# Editing a nanobody against an ABM domain-containing protein

The target is the ABM domain-containing protein from Burkholderiales, and the binder is a nanobody, with each chain numbered straight along the sequence shown.

Target: MNITRINTFVAKDGMEKSLREFLVSIVPLVEQSQGCASCQLLQNQHKPNEFILIEAWDSVSAHKASLKNIPPEKFSVVAPMLANPPTGSYYAAQI
Starting nanobody: DVQLQASGGGSVQAGGSLRLSCVASQNTSIFLFVGWYRQVPGSQRERVALIVFEDTDYAGSVEGRFTISRDNAKNSIYLQMNNLKPEDSAVYYCRAIGTGDYWGQGTQVTVSS

Here is the predicted structure of the unmutated complex.
Amino acid sequence: MNITRINTFVAKDGMEKSLREFLVSIVPLVEQSQGCASCQLLQNQHKPNEFILIEAWDSVSAHKASLKNIPPEKFSVVAPMLANPPTGSYYAAQI
Amino acid sequence: DVQLQASGGGSVQAGGSLRLSCVASQNTSIFLFVGWYRQVPGSQRERVALIVFEDTDYAGSVEGRFTISRDNAKNSIYLQMNNLKPEDSAVYYCRAIGTGDYWGQGTQVTVSS
Repeated sequence: MNITRINTFVAKDGMEKSLREFLVSIVPLVEQSQGCASCQLLQNQHKPNEFILIEAWDSVSAHKASLKNIPPEKFSVVAPMLANPPTGSYYAAQI
Repeated sequence: DVQLQASGGGSVQAGGSLRLSCVASQNTSIFLFVGWYRQVPGSQRERVALIVFEDTDYAGSVEGRFTISRDNAKNSIYLQMNNLKPEDSAVYYCRAIGTGDYWGQGTQVTVSS
């Protein structure tokens, strides 16, 4: 059964463009992960420092496995851009 | 500019418990990836337990016996190790990734049968 993962990233003031560019760069990595059907990056039009990744996965396990394969340097690049640690949840379709 | 200090290792009998601690020095970085790894002489360092963002993951050999946790107020990462087996004997290394990718110096765990 497919599952949706929604992740929220909040940039520090002045880091909105850097965070956007970073997230654009990781979408292909997410999309090519085993069990990923799609990945979409959204920016809040009224809160430009707030971004969402909406990801479709075959399973929760597939999403968790993908996190372990992220190159370590990606975490070092993004960490200084973030106001807070990213958050996220799994959502199941209701219709 | 960040140093990780690992401690809490030692010798225990099989079935025993140990709690490892890893304390980061002065630092204002957000750690997005923290974990514990272990290594026996002649082998590659293996992943034991991770927290990536807010999700935990365990190697199959330790699942149900080990628990990783963190306390951001104390800049600390923990590994609670229960029901220890001789094959858990190794040097355990903590890792934290924020503005840089940092490793602790290691702490020896020895489990006797």

Every structure and every change in binding described here is computed by a model that judges predicted interfaces; none of it was measured.

## L32Y

For binding to the target, is the L32Y variant an upgrade or a downgrade? A downgrade, and a large one by prediction. L32 sits in CDR1, where the template's leucine rests against F75, A79 and L82 of the target. With tyrosine there, the model no longer settles on a reliable placement, so no new contacts can be read. A likely reason is that a bulkier side chain with a polar hydroxyl suits this greasy patch poorly. The template keeps L32.

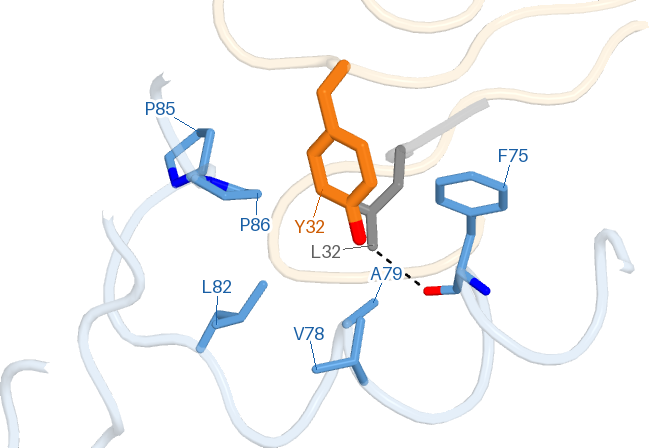
L32Y in close-up, with the old side chain in gray, the new one in orange and target residues including F75, A79 and L82 in blue. Only one of the repeated predictions is pictured each time, with dashes for its possible hydrogen bonds; the text follows the consensus of the predictions, so the two can differ.

## I30T and L32F

If I30T and L32F were made together, would binding to the target suffer? Yes, the model expects weaker binding. Both positions are in CDR1. I30 lies against the target's L82, N84 and P85, while T30 keeps only a marginal contact with P85. F32 holds on to F75 but trades A79 and L82 for P85 and P86. The whole binder shifts, and D55 loses its salt bridge with the target's R5. New contacts, including a hydrogen bond from R95 to S76, don't make up for it. The smaller, more polar threonine probably gives up greasy contact, but the pair can't be separated here. The template is unchanged.

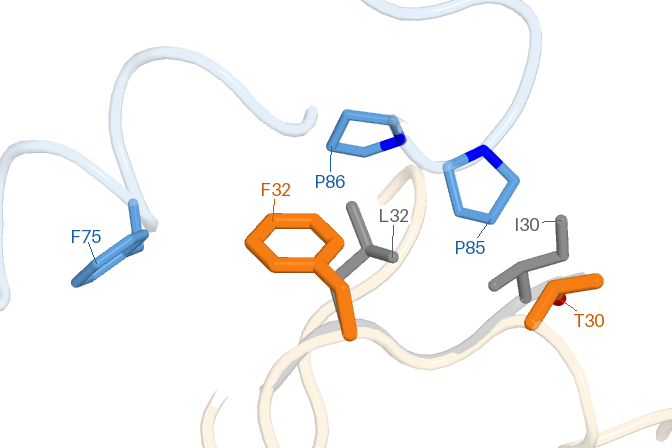
I30T and L32F, with the old binder laid onto the new pose, near target residues F75, P85 and P86.

## F53Y and G98S

Is binding impaired by F53Y plus G98S? Yes, severely, according to the prediction. F53, in CDR2, sits against the target's L67, F75 and P86; Y53 keeps F75 and P86 but swaps L67 for F9. In CDR3, G98 makes a backbone hydrogen bond to S76, which S98 loses, leaving only light contact around F75, S76 and A79. Elsewhere, I30 lets go of L82 and N84, and V52 of L67. Tyrosine's added hydroxyl may be unwelcome in such greasy surroundings, though this mutant can't say which substitution does the harm. Neither is kept.

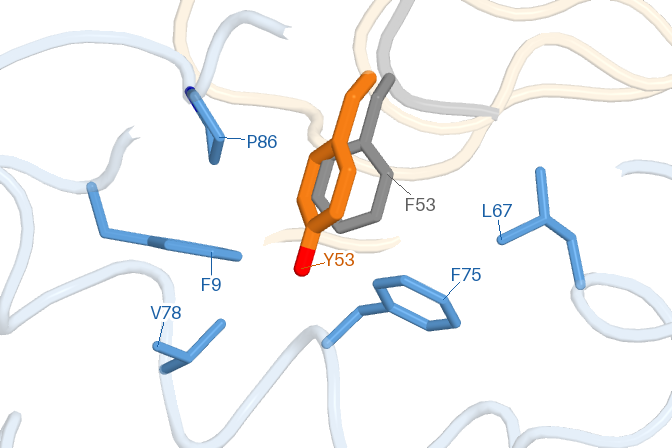
F53Y in close-up, with target residues F9, L67, F75, V78 and P86.

## L32I and G98L

Is the L32I, G98L variant worth synthesizing if the goal is a tighter predicted fit to the target? No, it is predicted to bind less well. I32 touches the same three target residues as the leucine did: F75, A79 and L82. The visible change is in CDR3, where L98 loses the glycine's backbone hydrogen bond to S76 and only grazes F75, S76 and A79. That doesn't clear I32, since a change of side-chain shape can matter even when the list of neighbors stays the same. The contacts leave the cause open, and the template stays as it was.

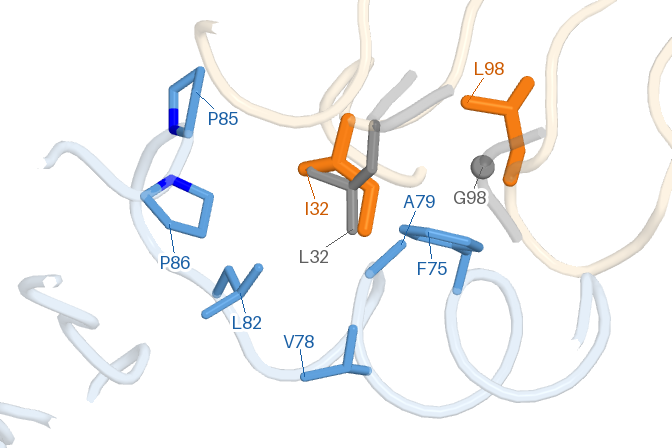
L32I and G98L in close-up, with target residues including F75, A79, L82 and P85.

## D55Y and D57K

In a hypothetical where the template acquires D55Y and D57K, which direction would predicted binding move? Downward, most likely, and a long way. These CDR2 aspartates face positively charged target residues: D55 forms a salt bridge with R5 and also touches L67, while D57 pairs with K68. In the mutant, neither new side chain has a dependable predicted position. Charge offers a plausible reason, since Y55 removes a negative partner for R5 and K57 brings a positive charge towards a lysine. Both aspartates stay.

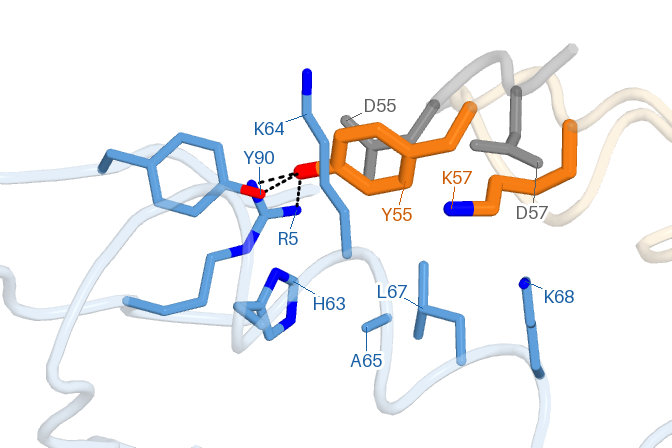
D55Y and D57K in close-up, with target residues including R5, K64, L67 and K68.

## T56S and G98N

For binding to the target, is the T56S, G98N variant an upgrade or a downgrade? An upgrade, the model predicts. In CDR2, T56 has no steady contact with the target, and S56 adds only a faint one with K64. In CDR3, N98 gives up the glycine's backbone hydrogen bond to S76 and sits lightly near F75, S76 and A79. Around them, L50 gains L67 and D57 gains K64, while I30 loses L82 and N84 and D55 loses L67. That mixed ledger doesn't explain the gain, but it suggests the lost hydrogen bond is dispensable. Both substitutions join the template.

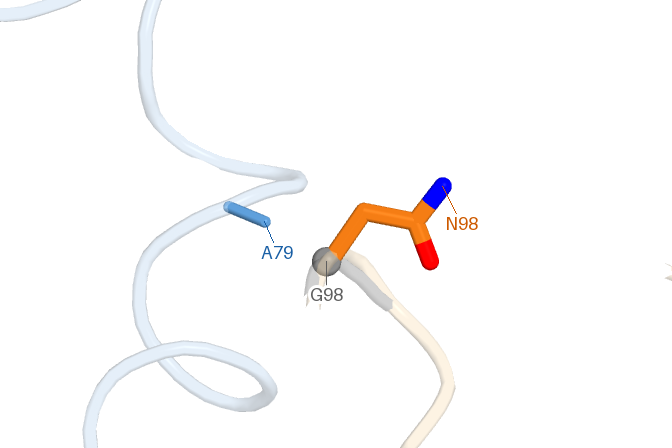
G98N in close-up, with target residue A79.

## D55K

If D55K were made, would binding to the target suffer? Yes, and badly, by the model's estimate. The template's D55 holds a salt bridge with the target's R5. Once lysine replaces it, the model finds no trustworthy arrangement for the new side chain. With no other substitution involved, the likely reason is simple: a favorable pairing of opposite charges becomes a positive charge facing another positive charge. D55 remains in the template.

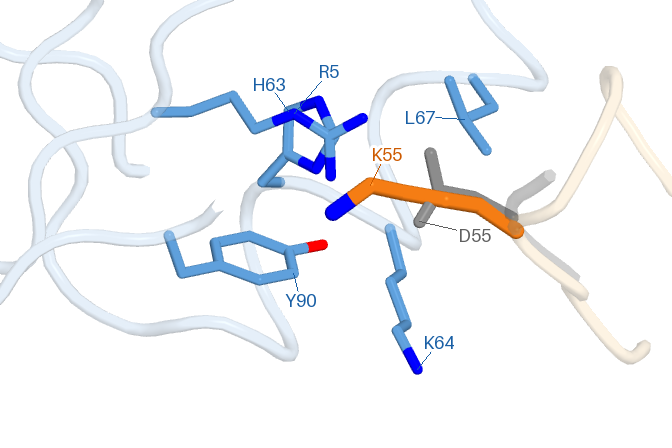
D55K laid onto the earlier design's pose, with target residues including R5, K64, L67 and Y90.

## E54Y

Is binding impaired by E54Y? Yes, impaired, the prediction says. E54, in CDR2, has only light contact with the target's P86, T87 and G88. Y54 settles more firmly against P85, P86 and T87, so on contacts alone this looks like a gain. The binder's R47 also comes close to K68, and two like charges may offset some of the benefit, but the contacts don't really account for the drop. The template keeps its glutamate.

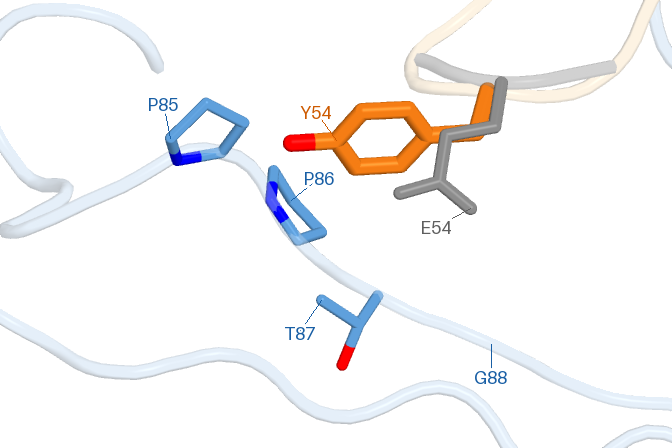
E54Y in close-up, with target residues P85, P86, T87 and G88.

## N98W

Is the N98W variant worth synthesizing if the goal is stronger predicted binding? No, the model expects it to bind far less well. The template's N98 rests lightly near the target's F75, S76 and A79. W98 makes a firmer contact with A79, but L50 loses L67 and T99 loses P80. The likely reason is size: a large aromatic side chain may gain its own contact by disturbing its neighbors' contacts. Asparagine stays at 98.

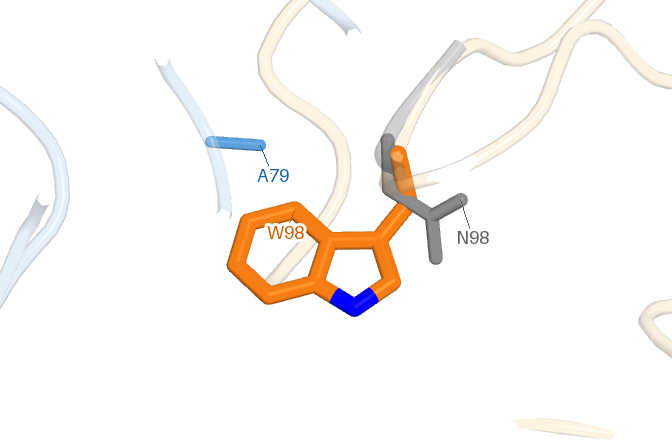
N98W in close-up, with target residue A79.

## D57R

In a hypothetical where the template acquires D57R, which direction would predicted binding move? Sharply downward, most likely. D57 lies against K64 and forms a salt bridge with K68, both on the target. For R57 the model offers no reliable position. Placing a positive side chain beside two lysines probably creates repulsion where there was attraction. D57 is retained.

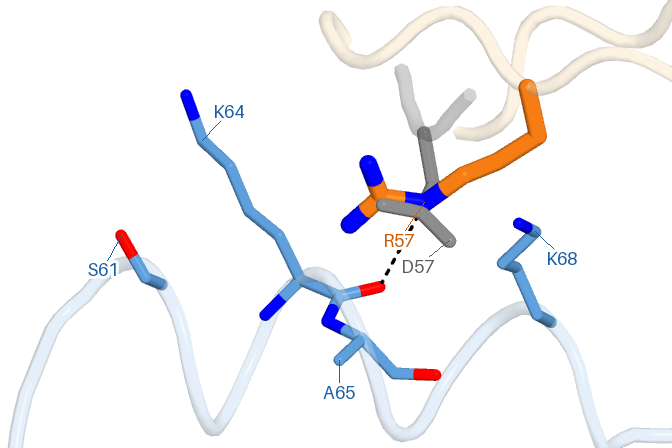
D57R in close-up, with target residues S61, K64, A65 and K68.

## I30T and V34L

For binding to the target, is the I30T, V34L variant an upgrade or a downgrade? An upgrade, by prediction. Neither CDR1 position has steady contact with the target in the current template, and neither gains any in the mutant. The one recorded change is nearby, where the binder's L32 picks up P85. Any benefit is therefore probably indirect, and the contacts can't divide it between the two. T30 and L34 are carried forward.

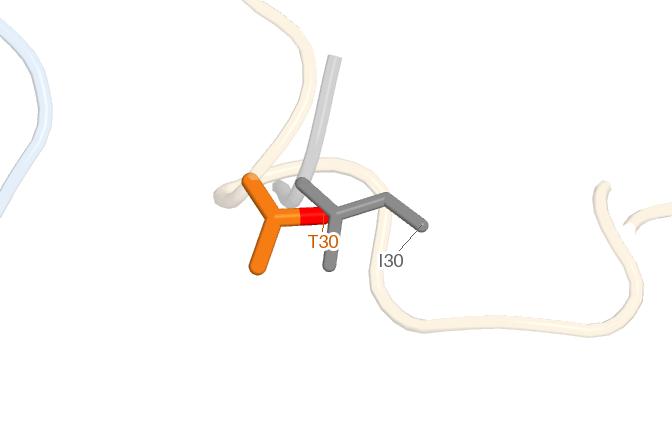
I30T in close-up, with no target residue close enough to be drawn.

## L32V

If L32V were made, would binding to the target suffer? Yes, the model predicts weaker binding. L32 now reaches four target residues: F75, A79, L82 and P85. V32 keeps only the first two. F53 gains contact with L82, but D55 loses a hydrogen bond to Y90. Valine is just as greasy but shorter, so reduced reach is the likely reason. The template keeps leucine.

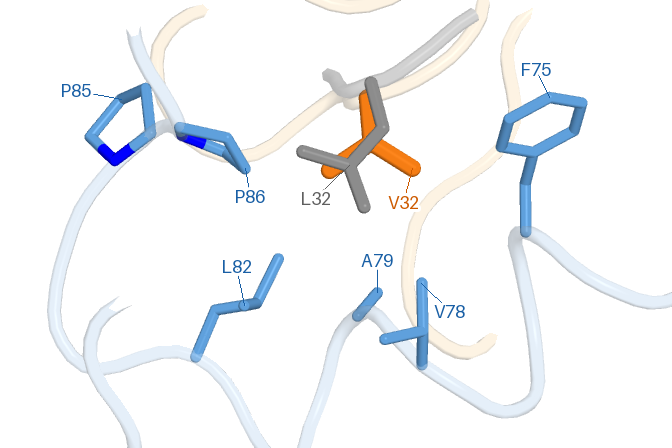
L32V in close-up, with target residues including F75, A79, L82 and P85.

## F33Y and L50S

Is binding impaired by F33Y plus L50S? Yes, heavily, the model suggests. In CDR1, F33 sits against the target's F75, and Y33 touches both F75 and P72. In CDR2, L50 contacts L67 and K68, whereas S50 has no steady contact at all. R47 also loses K68 and D57 loses K64, while D55 gains L67. Serine is probably too small and polar to replace leucine's greasy contact, though the tyrosine can't be cleared. Neither substitution is kept.

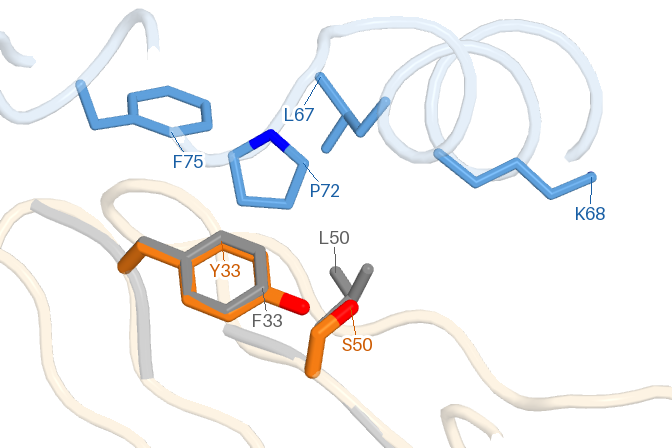
F33Y and L50S in close-up, with target residues L67, K68, P72 and F75.

## D57N

Is the D57N variant worth synthesizing if the goal is better predicted binding? Yes, likely worth it, on the model's estimate. D57 touches K64 and pairs with K68. N57 gives up that salt bridge, but its side chain hydrogen-bonds to the backbone of K64 and rests against L67, while L50 loses its own contact with L67. Asparagine is neutral and polar, so it can plausibly make this hydrogen bond without adding a positive charge near the lysines. N57 enters the template.

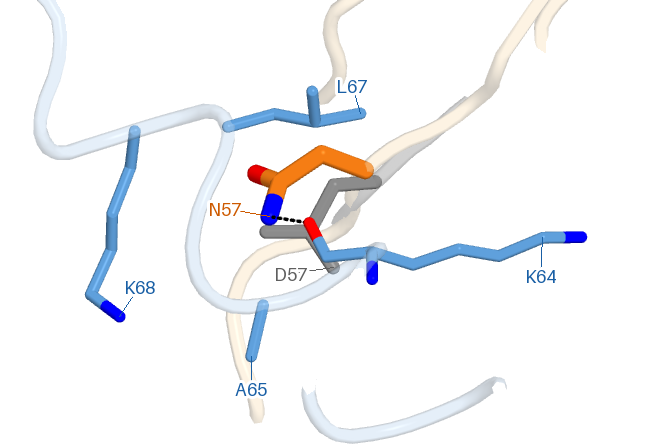
D57N in close-up, with target residues K64, A65, L67 and K68.

## S29F and R95K

In a hypothetical where the template acquires S29F and R95K, which direction would predicted binding move? Far downward, most likely. In CDR1, F29 has the same faint contact with the target's P85 that S29 had. In CDR3, R95 lies against P72, and K95 only brushes it. Lysine keeps the positive charge, so the lost contact may reflect its different shape. Still, that is a small change beside so large a predicted drop, and the contacts don't fully explain it. Both positions revert.

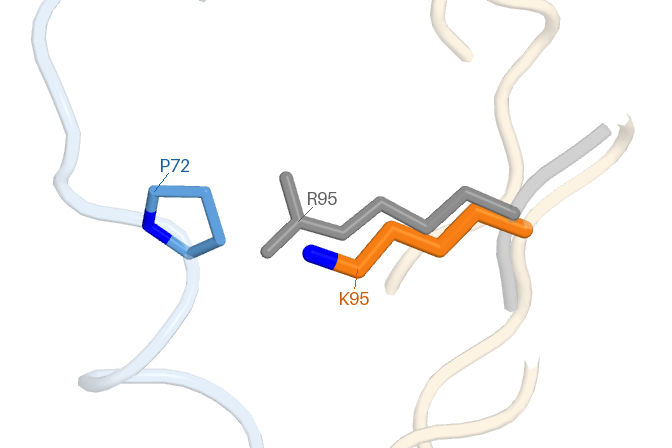
R95K in close-up, with target residue P72.

## F33I

For binding to the target, is the F33I variant an upgrade or a downgrade? A downgrade, and a steep one in the model's view. F33 bridges the target's P72 and F75, while I33 keeps only F75. N57 also loses its hydrogen bond to the backbone of K64 and its contact with L67. E54 gains T87 and N98 gains a backbone hydrogen bond to S76, yet neither rescues the mutant. Isoleucine is greasy but lacks the broad aromatic ring, which is probably what matters here. F33 stays.

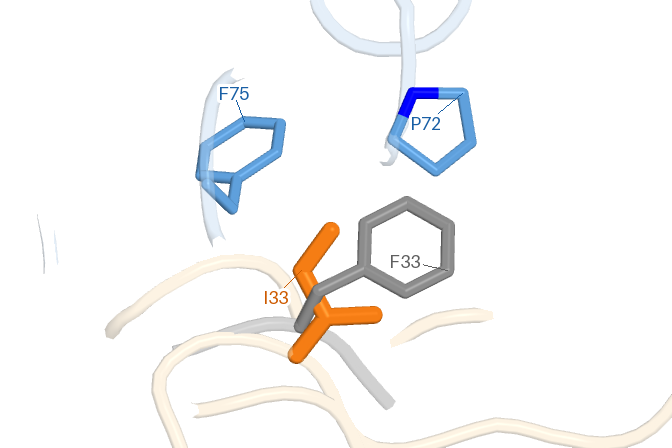
F33I in close-up, with target residues P72 and F75.

## L32F and F53S

If L32F and F53S were made together, would binding to the target suffer? Yes, greatly, by prediction. F32 keeps F75 and L82 but exchanges A79 and P85 for P86. F53 had rested against F9, F75 and P86, while S53 makes only slight contact with R5 and L67. The binder shifts, costing D55 its salt bridge with R5 and N57 its hydrogen bond to the backbone of K64. New contacts from D55 to K64, N57 to K68 and T99 to L82 don't compensate. Serine probably can't fill the space left by an aromatic ring, although L32F may share the blame. The template stands.

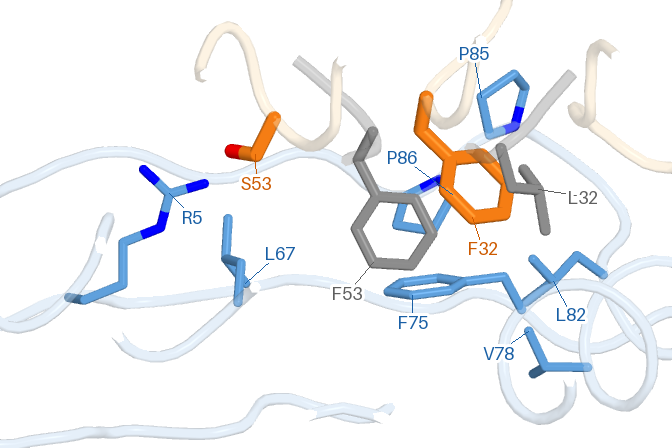
L32F and F53S in close-up, with target residues including R5, L67, F75, L82 and P86.

## The best design

The overall best is the template carrying I30T, V34L, T56S, D57N and G98N, and it is predicted to bind far better than the starting nanobody.

Final nanobody: DVQLQASGGGSVQAGGSLRLSCVASQNTSTFLFLGWYRQVPGSQRERVALIVFEDSNYAGSVEGRFTISRDNAKNSIYLQMNNLKPEDSAVYYCRAINTGDYWGQGTQVTVSS

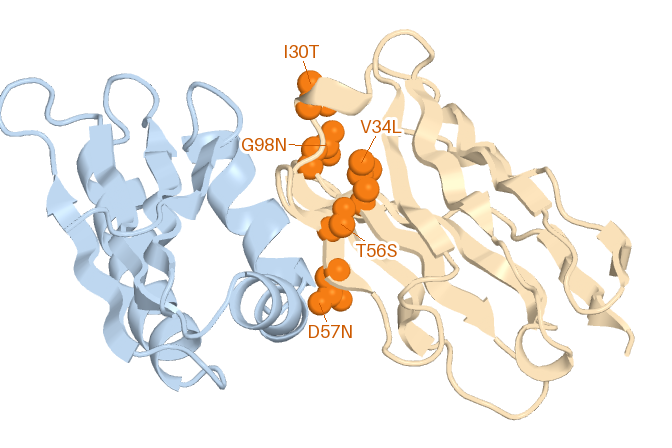
The whole final complex, with the target in pale blue, the binder in pale orange and the side chains that differ from the start as orange spheres.

## What this target wants from a binder

The predictions favor a greasy core centered on the target's F75. Position 32 should stay leucine: valine alone is predicted to be worse and tyrosine much worse, while isoleucine and phenylalanine did poorly only in company. Position 33 favors phenylalanine over isoleucine, with tyrosine unresolved. Position 53 also appears to want phenylalanine, since tyrosine and serine both came with losses, though never alone. Leucine at 50 looks useful, with the same caution.

Around that core, charge matters. Position 55 should be negative to pair with R5, and lysine there is clearly disfavored. Position 57, beside K64 and K68, accepts aspartate but prefers neutral, polar asparagine; arginine is strongly disfavored.

Position 98 does well with asparagine, at least alongside T56S, and poorly with bulky tryptophan. Arginine at 95 seems worth keeping, though lysine was tried only with S29F. Glutamate at 54 is favored over tyrosine, even though tyrosine makes more contact. That is a useful warning: more contact at one position doesn't guarantee a better predicted interface.